# Designing a nanobody against a bacterial UBP-type domain

The target is a bacterial UBP-type domain-containing protein, and the sequence shown may be just one domain of it.

Target sequence: MAQECAHLDQIRITDTDKHVCEDCVKTGSSWVHLRLCLSCGHVGCCDSSPNRHASKHFITSGHPLVRSIEAGESWVWCYVDRVVAGELAE

The binder is a nanobody of 117 residues, starting from this sequence: QVQLVESGGGLVQAGDSLRLSCAASGRTSSIIYEGWFRQAPGKERERVASIFVSYGTTDYADSVKGRFTISRDNAKRTLYLQMNTLKPEDTAVYYCAALDRYNTWYWGQGTQVTVSS

Computed backbone of the complex, before any changes:
Amino acid sequence: MAQECAHLDQIRITDTDKHVCEDCVKTGSSWVHLRLCLSCGHVGCCDSSPNRHASKHFITSGHPLVRSIEAGESWVWCYVDRVVAGELAE
Amino acid sequence: QVQLVESGGGLVQAGDSLRLSCAASGRTSSIIYEGWFRQAPGKERERVASIFVSYGTTDYADSVKGRFTISRDNAKRTLYLQMNTLKPEDTAVYYCAALDRYNTWYWGQGTQVTVSS
């Protein structure tokens, strides 16, 4: 069940063909899982990854919402409200 | 396994052009991202240009935009870097790199490019 989130009106992008962490590839680094920024389309690595680029993107951009782009996952996370804010269809 | 072999480096004058080639062999069907990196003495390796294999989207370091062009010949499994208007600051060892869908990087041995004034 989705939690209340005040930021769903900031969704602009819901899908991507990019299956790499955009920042890791600039240095030849690796990641564990990928997150898509729903405001601008940035693809960054998850917090279990060495570099944690999705969280860093939130810190620098203020964009509140990411979705998982891992197979079988559909959840949306809000960094500001710290909740699962919903799900998006593949 | 994927093997990458660079060629086309050399010594040139400022303002000249040079074209680098990267021949890929082995199990290349899983490659999703390719690029050129360079490393000058005493500096960290930096990404110069890159391409998403299936989508064709390219990206460039700011220092080479407008001068360098990355391209790929799928039939030959060869990645190219066309370097125009070369500057002494472009002097470096240039590496070809590829990333597969299993998150593994493959690197060439590098080819030297030296630009004299």

The site on the target is made mostly of loops: Asp17 to Val20, Gly28 to His33, and Glu70. It also takes in Val25, Lys26 and Thr27 from a helix and Leu34 from a strand.

All structures and binding outcomes here come from computation, not from experiment. Residues are numbered sequentially along each chain, without an antibody numbering scheme. Mutations are always in the binder, and each design is compared with the template, meaning the best design so far. The first template is the starting nanobody, which the model cannot place on the target with confidence.

## 1. N103F+W105T

Two CDR3 residues change, Asn103 to an aromatic ring and Trp105 to a small polar side chain. Neither has known contacts in the template. Would you agree that this design is a better predicted binder?

You should disagree, as it is predicted to bind worse. Its placement is also uncertain, so no contacts explain the difference.

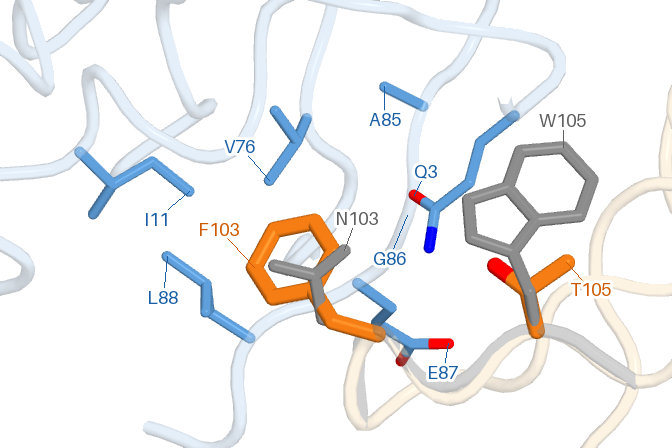
N103F+W105T near target Gln3, Ile11, Val76 and Glu87, with the old binder laid onto the new pose, old side chains in gray, new ones in orange and target residues in blue. Each close-up shows one of several predicted models, with close polar atoms joined by dashes; the description keeps to bonds found in a majority of the models.

## 2. Y33L+N103D+W105F

Tyr33 in CDR1 becomes leucine, while CDR3 gains a negative charge at 103 and a smaller ring at 105. The partners of all three original residues are unknown. Should this design take priority when choosing binders to make?

No, predicted binding falls. With no reliable pose and three simultaneous mutations, the cause stays open.

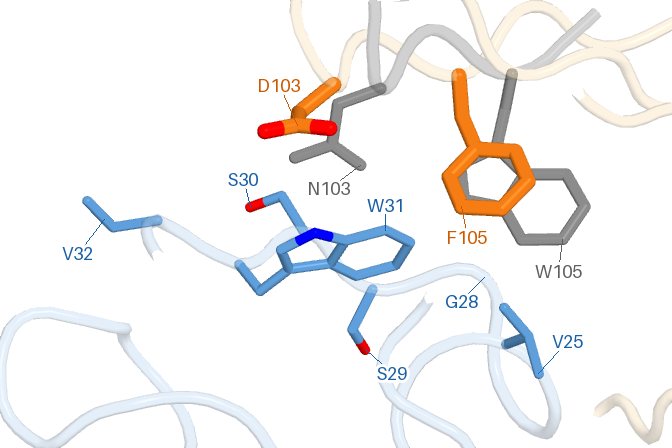
N103D and W105F beside target Val25, Gly28, Ser30 and Trp31.

## 3. N103I+W105S

Asn103 and Trp105, still without assigned contacts, become a branched hydrocarbon and a small polar residue. Would the modelled grip on the target loosen?

Yes, it is expected to loosen. The nanobody again finds no convincing position, so either mutation could be responsible.

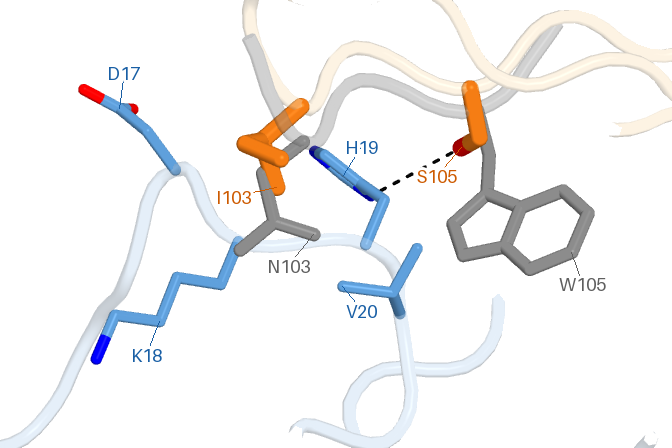
N103I+W105S near target Asp17 to Val20, with the old binder laid onto the new pose.

## 4. I32V+Y33F+Y55R

In CDR1, Ile32 loses a carbon and Tyr33 its hydroxyl, while Tyr55 in CDR2 becomes positively charged. What these residues touch in the template is unresolved. Is it fair to call this a better predicted binder?

No, it is computed to bind worse. The complex remains too uncertain to show why.

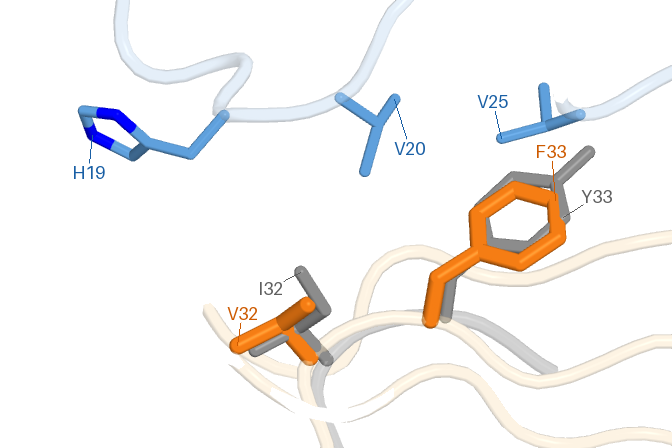
I32V and Y33F beside target His19, Val20 and Val25.

## 5. Y33W+W105Q

The ring at CDR1 position 33 grows, and the one at CDR3 position 105 gives way to a flexible amide. Neither original ring has an established partner. Does this design deserve priority?

No, move it down the list, because predicted binding drops and no dependable pose appears. Every design that replaces Trp105 has fared worse so far, though each carries other mutations too.

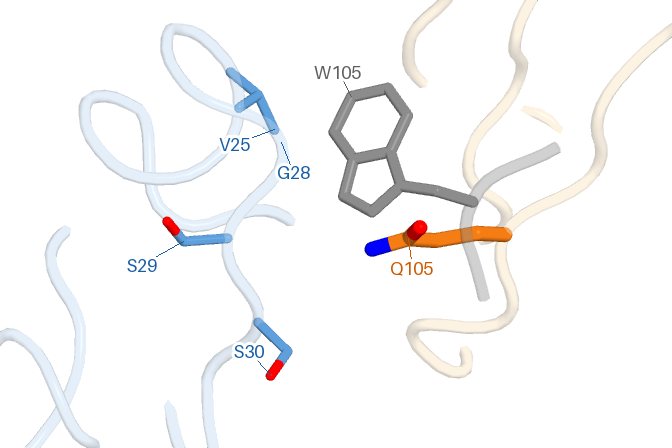
W105Q beside target Val25, Gly28, Ser29 and Ser30.

## 6. N103G

Asn103, whose contacts are unknown, loses its side chain altogether. Would the nanobody be expected to lose grip?

Yes, its predicted hold weakens, and its placement stays unresolved. Glycine may make CDR3 more flexible while offering nothing to pack with, but no contacts confirm this.

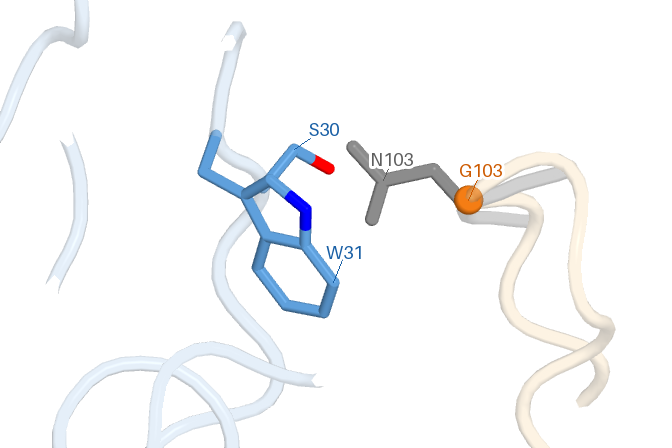
N103G beside target Ser30 and Trp31.

## 7. N103Y

The same CDR3 asparagine, with no contacts to its name, becomes a ring tipped with a hydroxyl. Would you agree that this makes a better predicted binder?

You should agree: it is predicted to bind far better, and N103Y joins the template.

The nanobody now takes a confident pose. Tyr103 packs against target Trp31, Val32, Leu34 and Glu70, and forms a hydrogen bond with Glu70. Tyrosine probably suits this spot because it meets two needs at once, with a broad face for the hydrophobic residues and a hydrogen-bond donor for the acidic one.

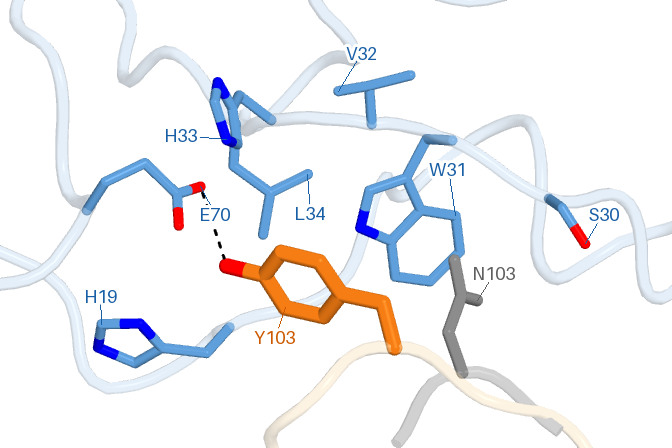
N103Y among target Trp31, Val32, His33, Leu34 and Glu70.

## 8. L99R

Leu99 in CDR3 rests against target Trp31 and is replaced by a long, positively charged side chain. Should you prioritize this design?

No, predicted binding falls sharply, and the confident pose is lost. Arginine can stack on tryptophan in other settings, but here it probably brings too much length and charge into a space suited to a compact hydrophobic group.

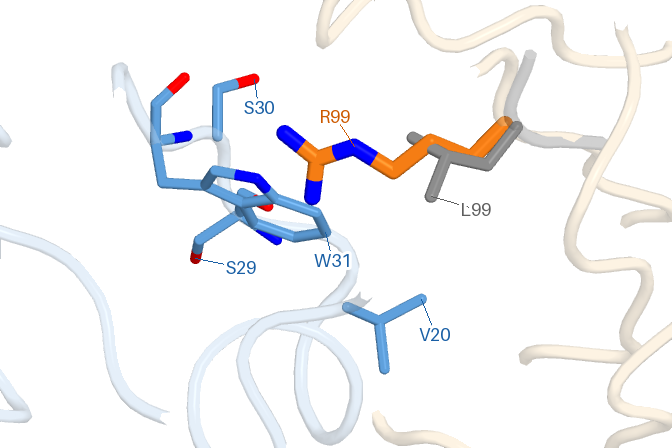
L99R near target Val20, Ser30 and Trp31, with the variant laid onto the template's pose.

## 9. Y55P

Tyr55 in CDR2 both packs against target Asp17 and hydrogen-bonds to it. Proline has a short, rigid side chain that cannot donate that bond. Would the modelled grip loosen?

No, it stays about the same, and the template keeps Tyr55. Pro55 makes no consistent contact with the target, which suggests that the tyrosine's contacts add little overall. A hydrogen bond in a model need not be an important one.

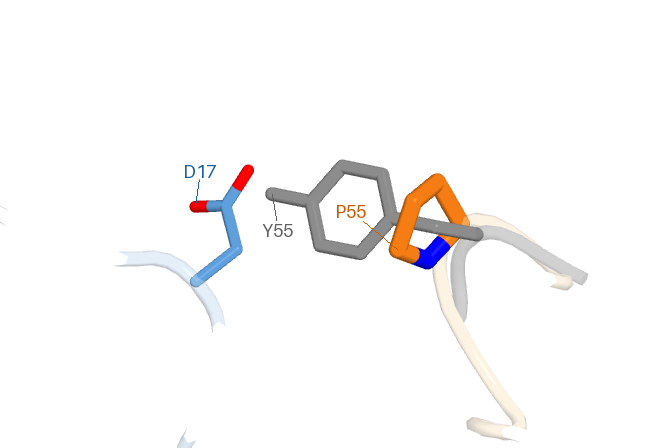
Y55P beside target Asp17.

## 10. Y103M

Tyr103 lies against target Trp31, Val32 and Leu34 and bonds to Glu70. Methionine offers a flexible hydrophobic chain in its place. Is the result a better predicted binder?

No, it is computed to bind far worse, and the model can no longer place it reliably. Hydrophobic character alone seems insufficient, since methionine has neither the flat ring nor the hydroxyl.

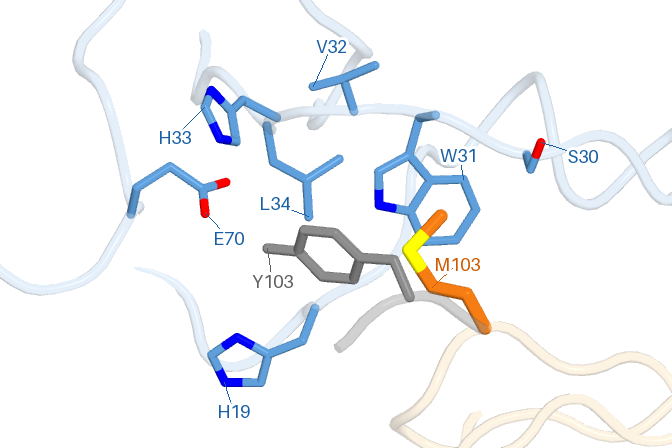
Y103M among target Trp31, Val32, Leu34 and Glu70.

## 11. Y55F+L99R+Y103F

Tyr55 and Tyr103 lose the hydroxyls that can bond to target Asp17 and Glu70 respectively. Leu99, next to target Trp31, becomes arginine. Is this a design to make first?

No, predicted binding drops steeply and the pose becomes uncertain. L99R does similar damage alone, so this design says little about either hydroxyl.

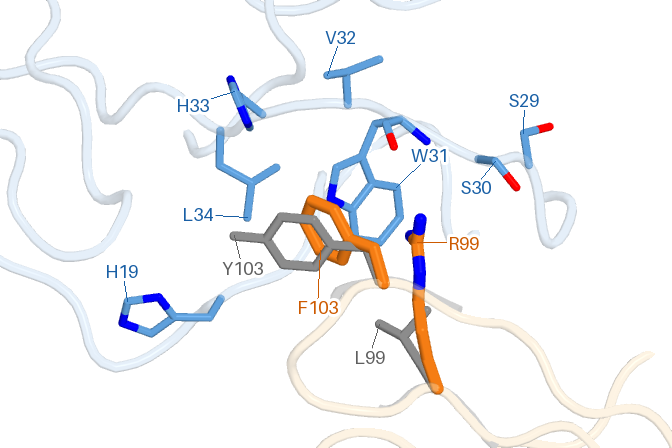
L99R and Y103F near target Ser30, Trp31, Val32 and Leu34, with the variant laid onto the template's pose.

## 12. Y103M+W105I

Both CDR3 rings become nonaromatic. Tyr103 contacts target Trp31, Val32, Leu34 and Glu70, while Trp105 packs against target Val25 and Gly28 and hydrogen-bonds to the backbone of Gly28 and Ser29. Would the predicted hold weaken?

Yes, by a wide margin, leaving no trustworthy pose. Isoleucine cannot donate a side-chain hydrogen bond as tryptophan can, but Y103M alone is enough for a large loss, so the cost of W105I is unknown.

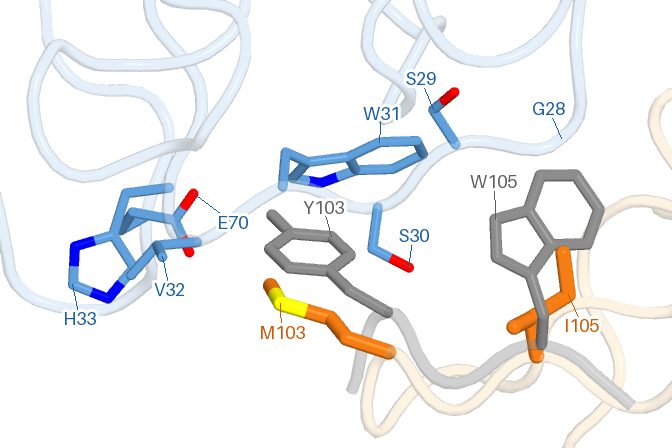
Y103M+W105I near target Gly28, Ser29, Trp31 and Glu70, with the variant laid onto the template's pose.

## 13. Y55T+T104N

Tyr55, which packs against and bonds to target Asp17, shrinks to threonine. Thr104 in CDR3, which has no lasting target contact, becomes asparagine. Would you agree that predicted binding improves?

You should agree, as this design is predicted to bind better. Both mutations enter the template.

Thr55 still touches target Asp17, without the hydrogen bond, and Asn104 makes no regular contact. The contacts do not explain the gain. A change in loop shape is possible, but neither mutation is tested alone.

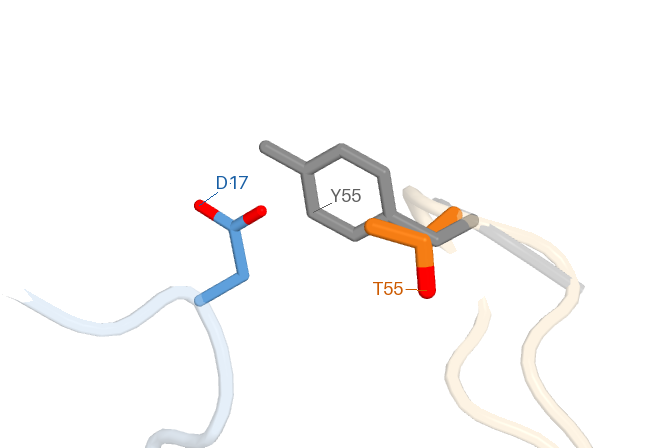
Y55T beside target Asp17.

## 14. F52Y+T55V+L99F

Phe52 in CDR2, which lies against target Lys18 and Val20, gains a hydroxyl. Thr55, beside target Asp17, trades its hydroxyl for a methyl group, and Leu99, on target Trp31, becomes aromatic. Should this combination take priority?

No, computed binding falls a long way, and the pose is no longer reliable. Added bulk at 52 or 99 might crowd the interface, although the three effects cannot be separated.

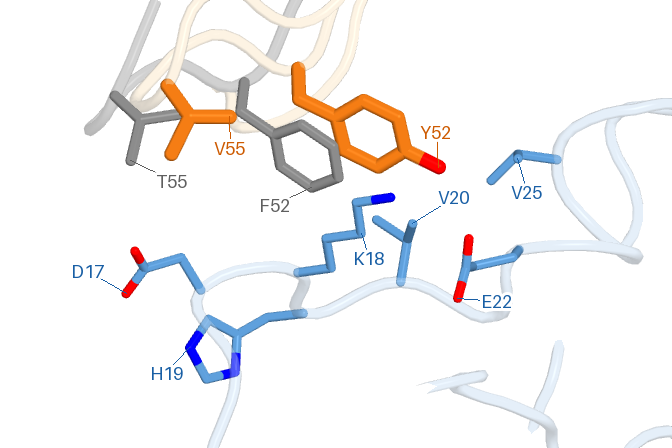
F52Y and T55V near target Asp17, Lys18, His19 and Val20.

## 15. Y103F

Tyr103 packs against target Trp31, Val32, Leu34 and Glu70 and hydrogen-bonds to the last of these. This mutation removes only its hydroxyl. Would the modelled grip loosen?

Yes, greatly, and confidence in the pose goes with it. Because the ring is retained, this comparison isolates the hydroxyl, whose bond to target Glu70 probably anchors CDR3. That reading also fits the poorer predictions for asparagine, glycine and methionine here, none of which offers a donor with the same reach.

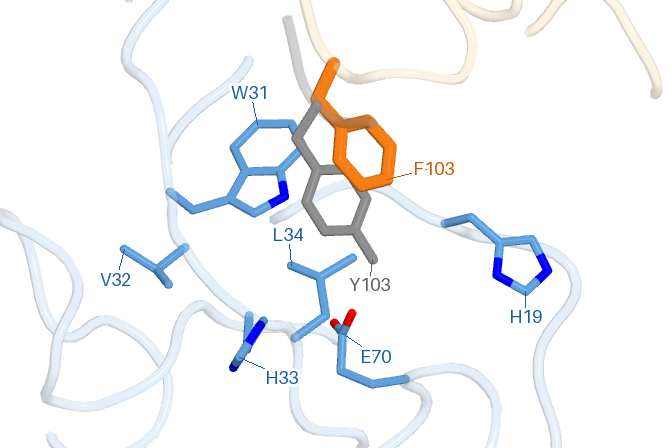
Y103F among target Trp31, Val32, Leu34 and Glu70.

## 16. V53T

Val53 in CDR2 has no persistent contact with the target. Threonine keeps its branched shape and adds polarity. Is this a better predicted binder?

No, it is about equal, and the template is unchanged. Thr53 also stays clear of the target, which probably explains why the swap matters so little.

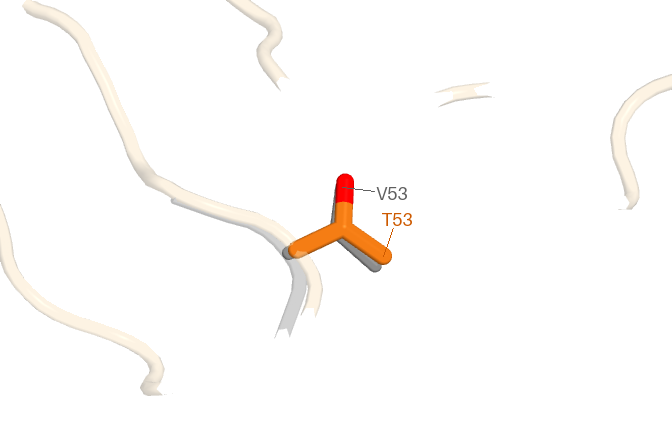
V53T, with no target residue close enough to be drawn.

## 17. F52L+Y103F

Phe52 gives up the ring that meets target Lys18 and Val20. Tyr103 keeps its ring, which lies by target Trp31, Val32 and Leu34, but loses the hydroxyl that bonds to Glu70. Should you prioritize this pair?

No, predicted binding is far lower, with no settled pose. Y103F alone can account for that, so whether position 52 tolerates leucine remains unanswered.

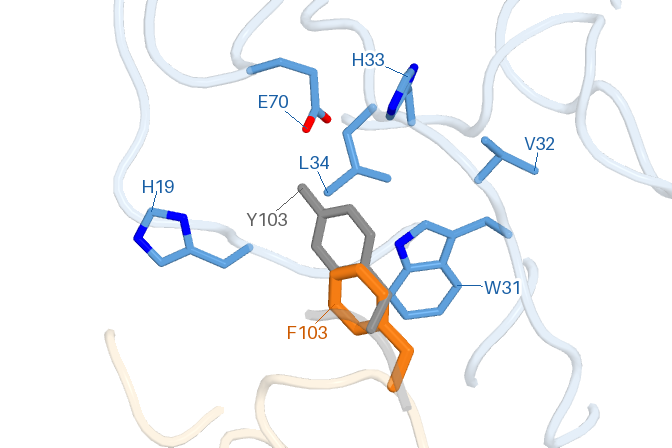
Y103F beside target His19, Trp31, Val32, Leu34 and Glu70.

## 18. I32M+T55G+Y103L

Ile32 touches target His19, Thr55 touches target Asp17, and Tyr103 spans target Trp31, Val32, Leu34 and Glu70. They become methionine, glycine and leucine respectively. Would this design be expected to lose grip?

Yes, its predicted grip is much looser, and its position is in doubt. Losing Tyr103 is the likeliest cause, given the single mutations at that position, though the other two may contribute.

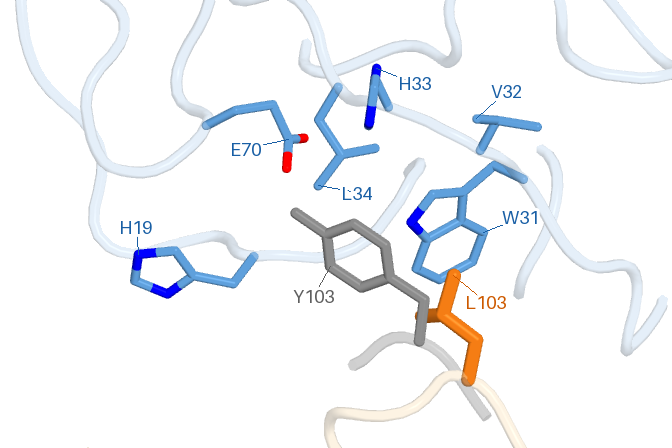
Y103L among target Trp31, Val32, Leu34 and Glu70.

## 19. V53T+S54R+L99V

Val53 and Ser54 in CDR2, neither in steady contact with the target, become threonine and arginine. Leu99, which rests on target Trp31, shortens to valine. Would you agree that this is a better predicted binder?

You should agree: it is computed to bind better, and all three mutations are kept.

Arg54 forms a salt bridge with target Asp17, Val99 still packs against target Trp31, and Thr53 makes no stable contact. Binder Trp105 gains packing against target Ser30 and Trp31, while losing its hydrogen bond to the Gly28 backbone.

The new charge pair may help, and the smaller valine may let Trp105 settle differently. V53T alone changes little, which points toward S54R or L99V, but neither can be credited individually.

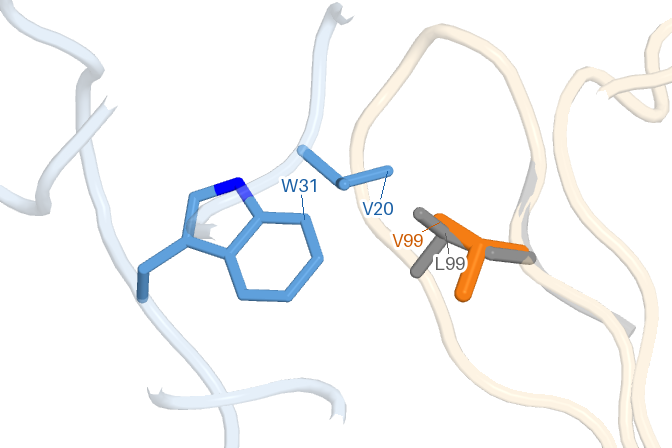
L99V beside target Val20 and Trp31.

## The best design

Design 19 is the best overall and is predicted to bind far better than the starting nanobody, with a confidently modelled interface. It carries V53T+S54R+Y55T+L99V+N103Y+T104N.

Final sequence: QVQLVESGGGLVQAGDSLRLSCAASGRTSSIIYEGWFRQAPGKERERVASIFTRTGTTDYADSVKGRFTISRDNAKRTLYLQMNTLKPEDTAVYYCAAVDRYYNWYWGQGTQVTVSS

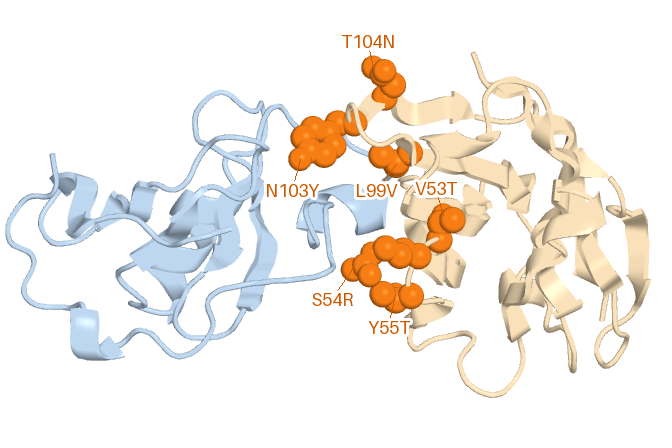
The whole final complex, with the target in pale blue, the binder in pale orange and the side chains that differ from the start as orange spheres.

## What this target wants from a binder

Above all, the predictions favor tyrosine at binder position 103, with its ring against target Trp31, Val32 and Leu34 and its hydroxyl bonded to Glu70. At 99 they favor a compact hydrophobic side chain, leucine or valine, against target Trp31. Trp105 covers target Val25, Gly28, Ser30 and Trp31 and bonds to the Ser29 backbone. It looks worth keeping, although it is never mutated alone.

Near target Asp17, the favored design pairs a positive charge, Arg54, with a small residue, Thr55. Position 55 also tolerates proline, and 53 accepts valine or threonine.

The remaining contacts are modelled but not individually tested. Binder Ile32 meets target His19, Tyr33 meets target Val20 and Val25, and Phe52 meets target Lys18 and Val20. In the framework, Phe37 lies against target Val25, Thr27 and Gly28, and Trp107 against target Gly28. Binder Arg45 bonds to the backbone of target Thr27, while Arg47 packs against target Lys26 and shares a backbone hydrogen bond with it.

The predictions argue most strongly against arginine at 99 and against replacing Tyr103, even with a residue as similar as phenylalanine.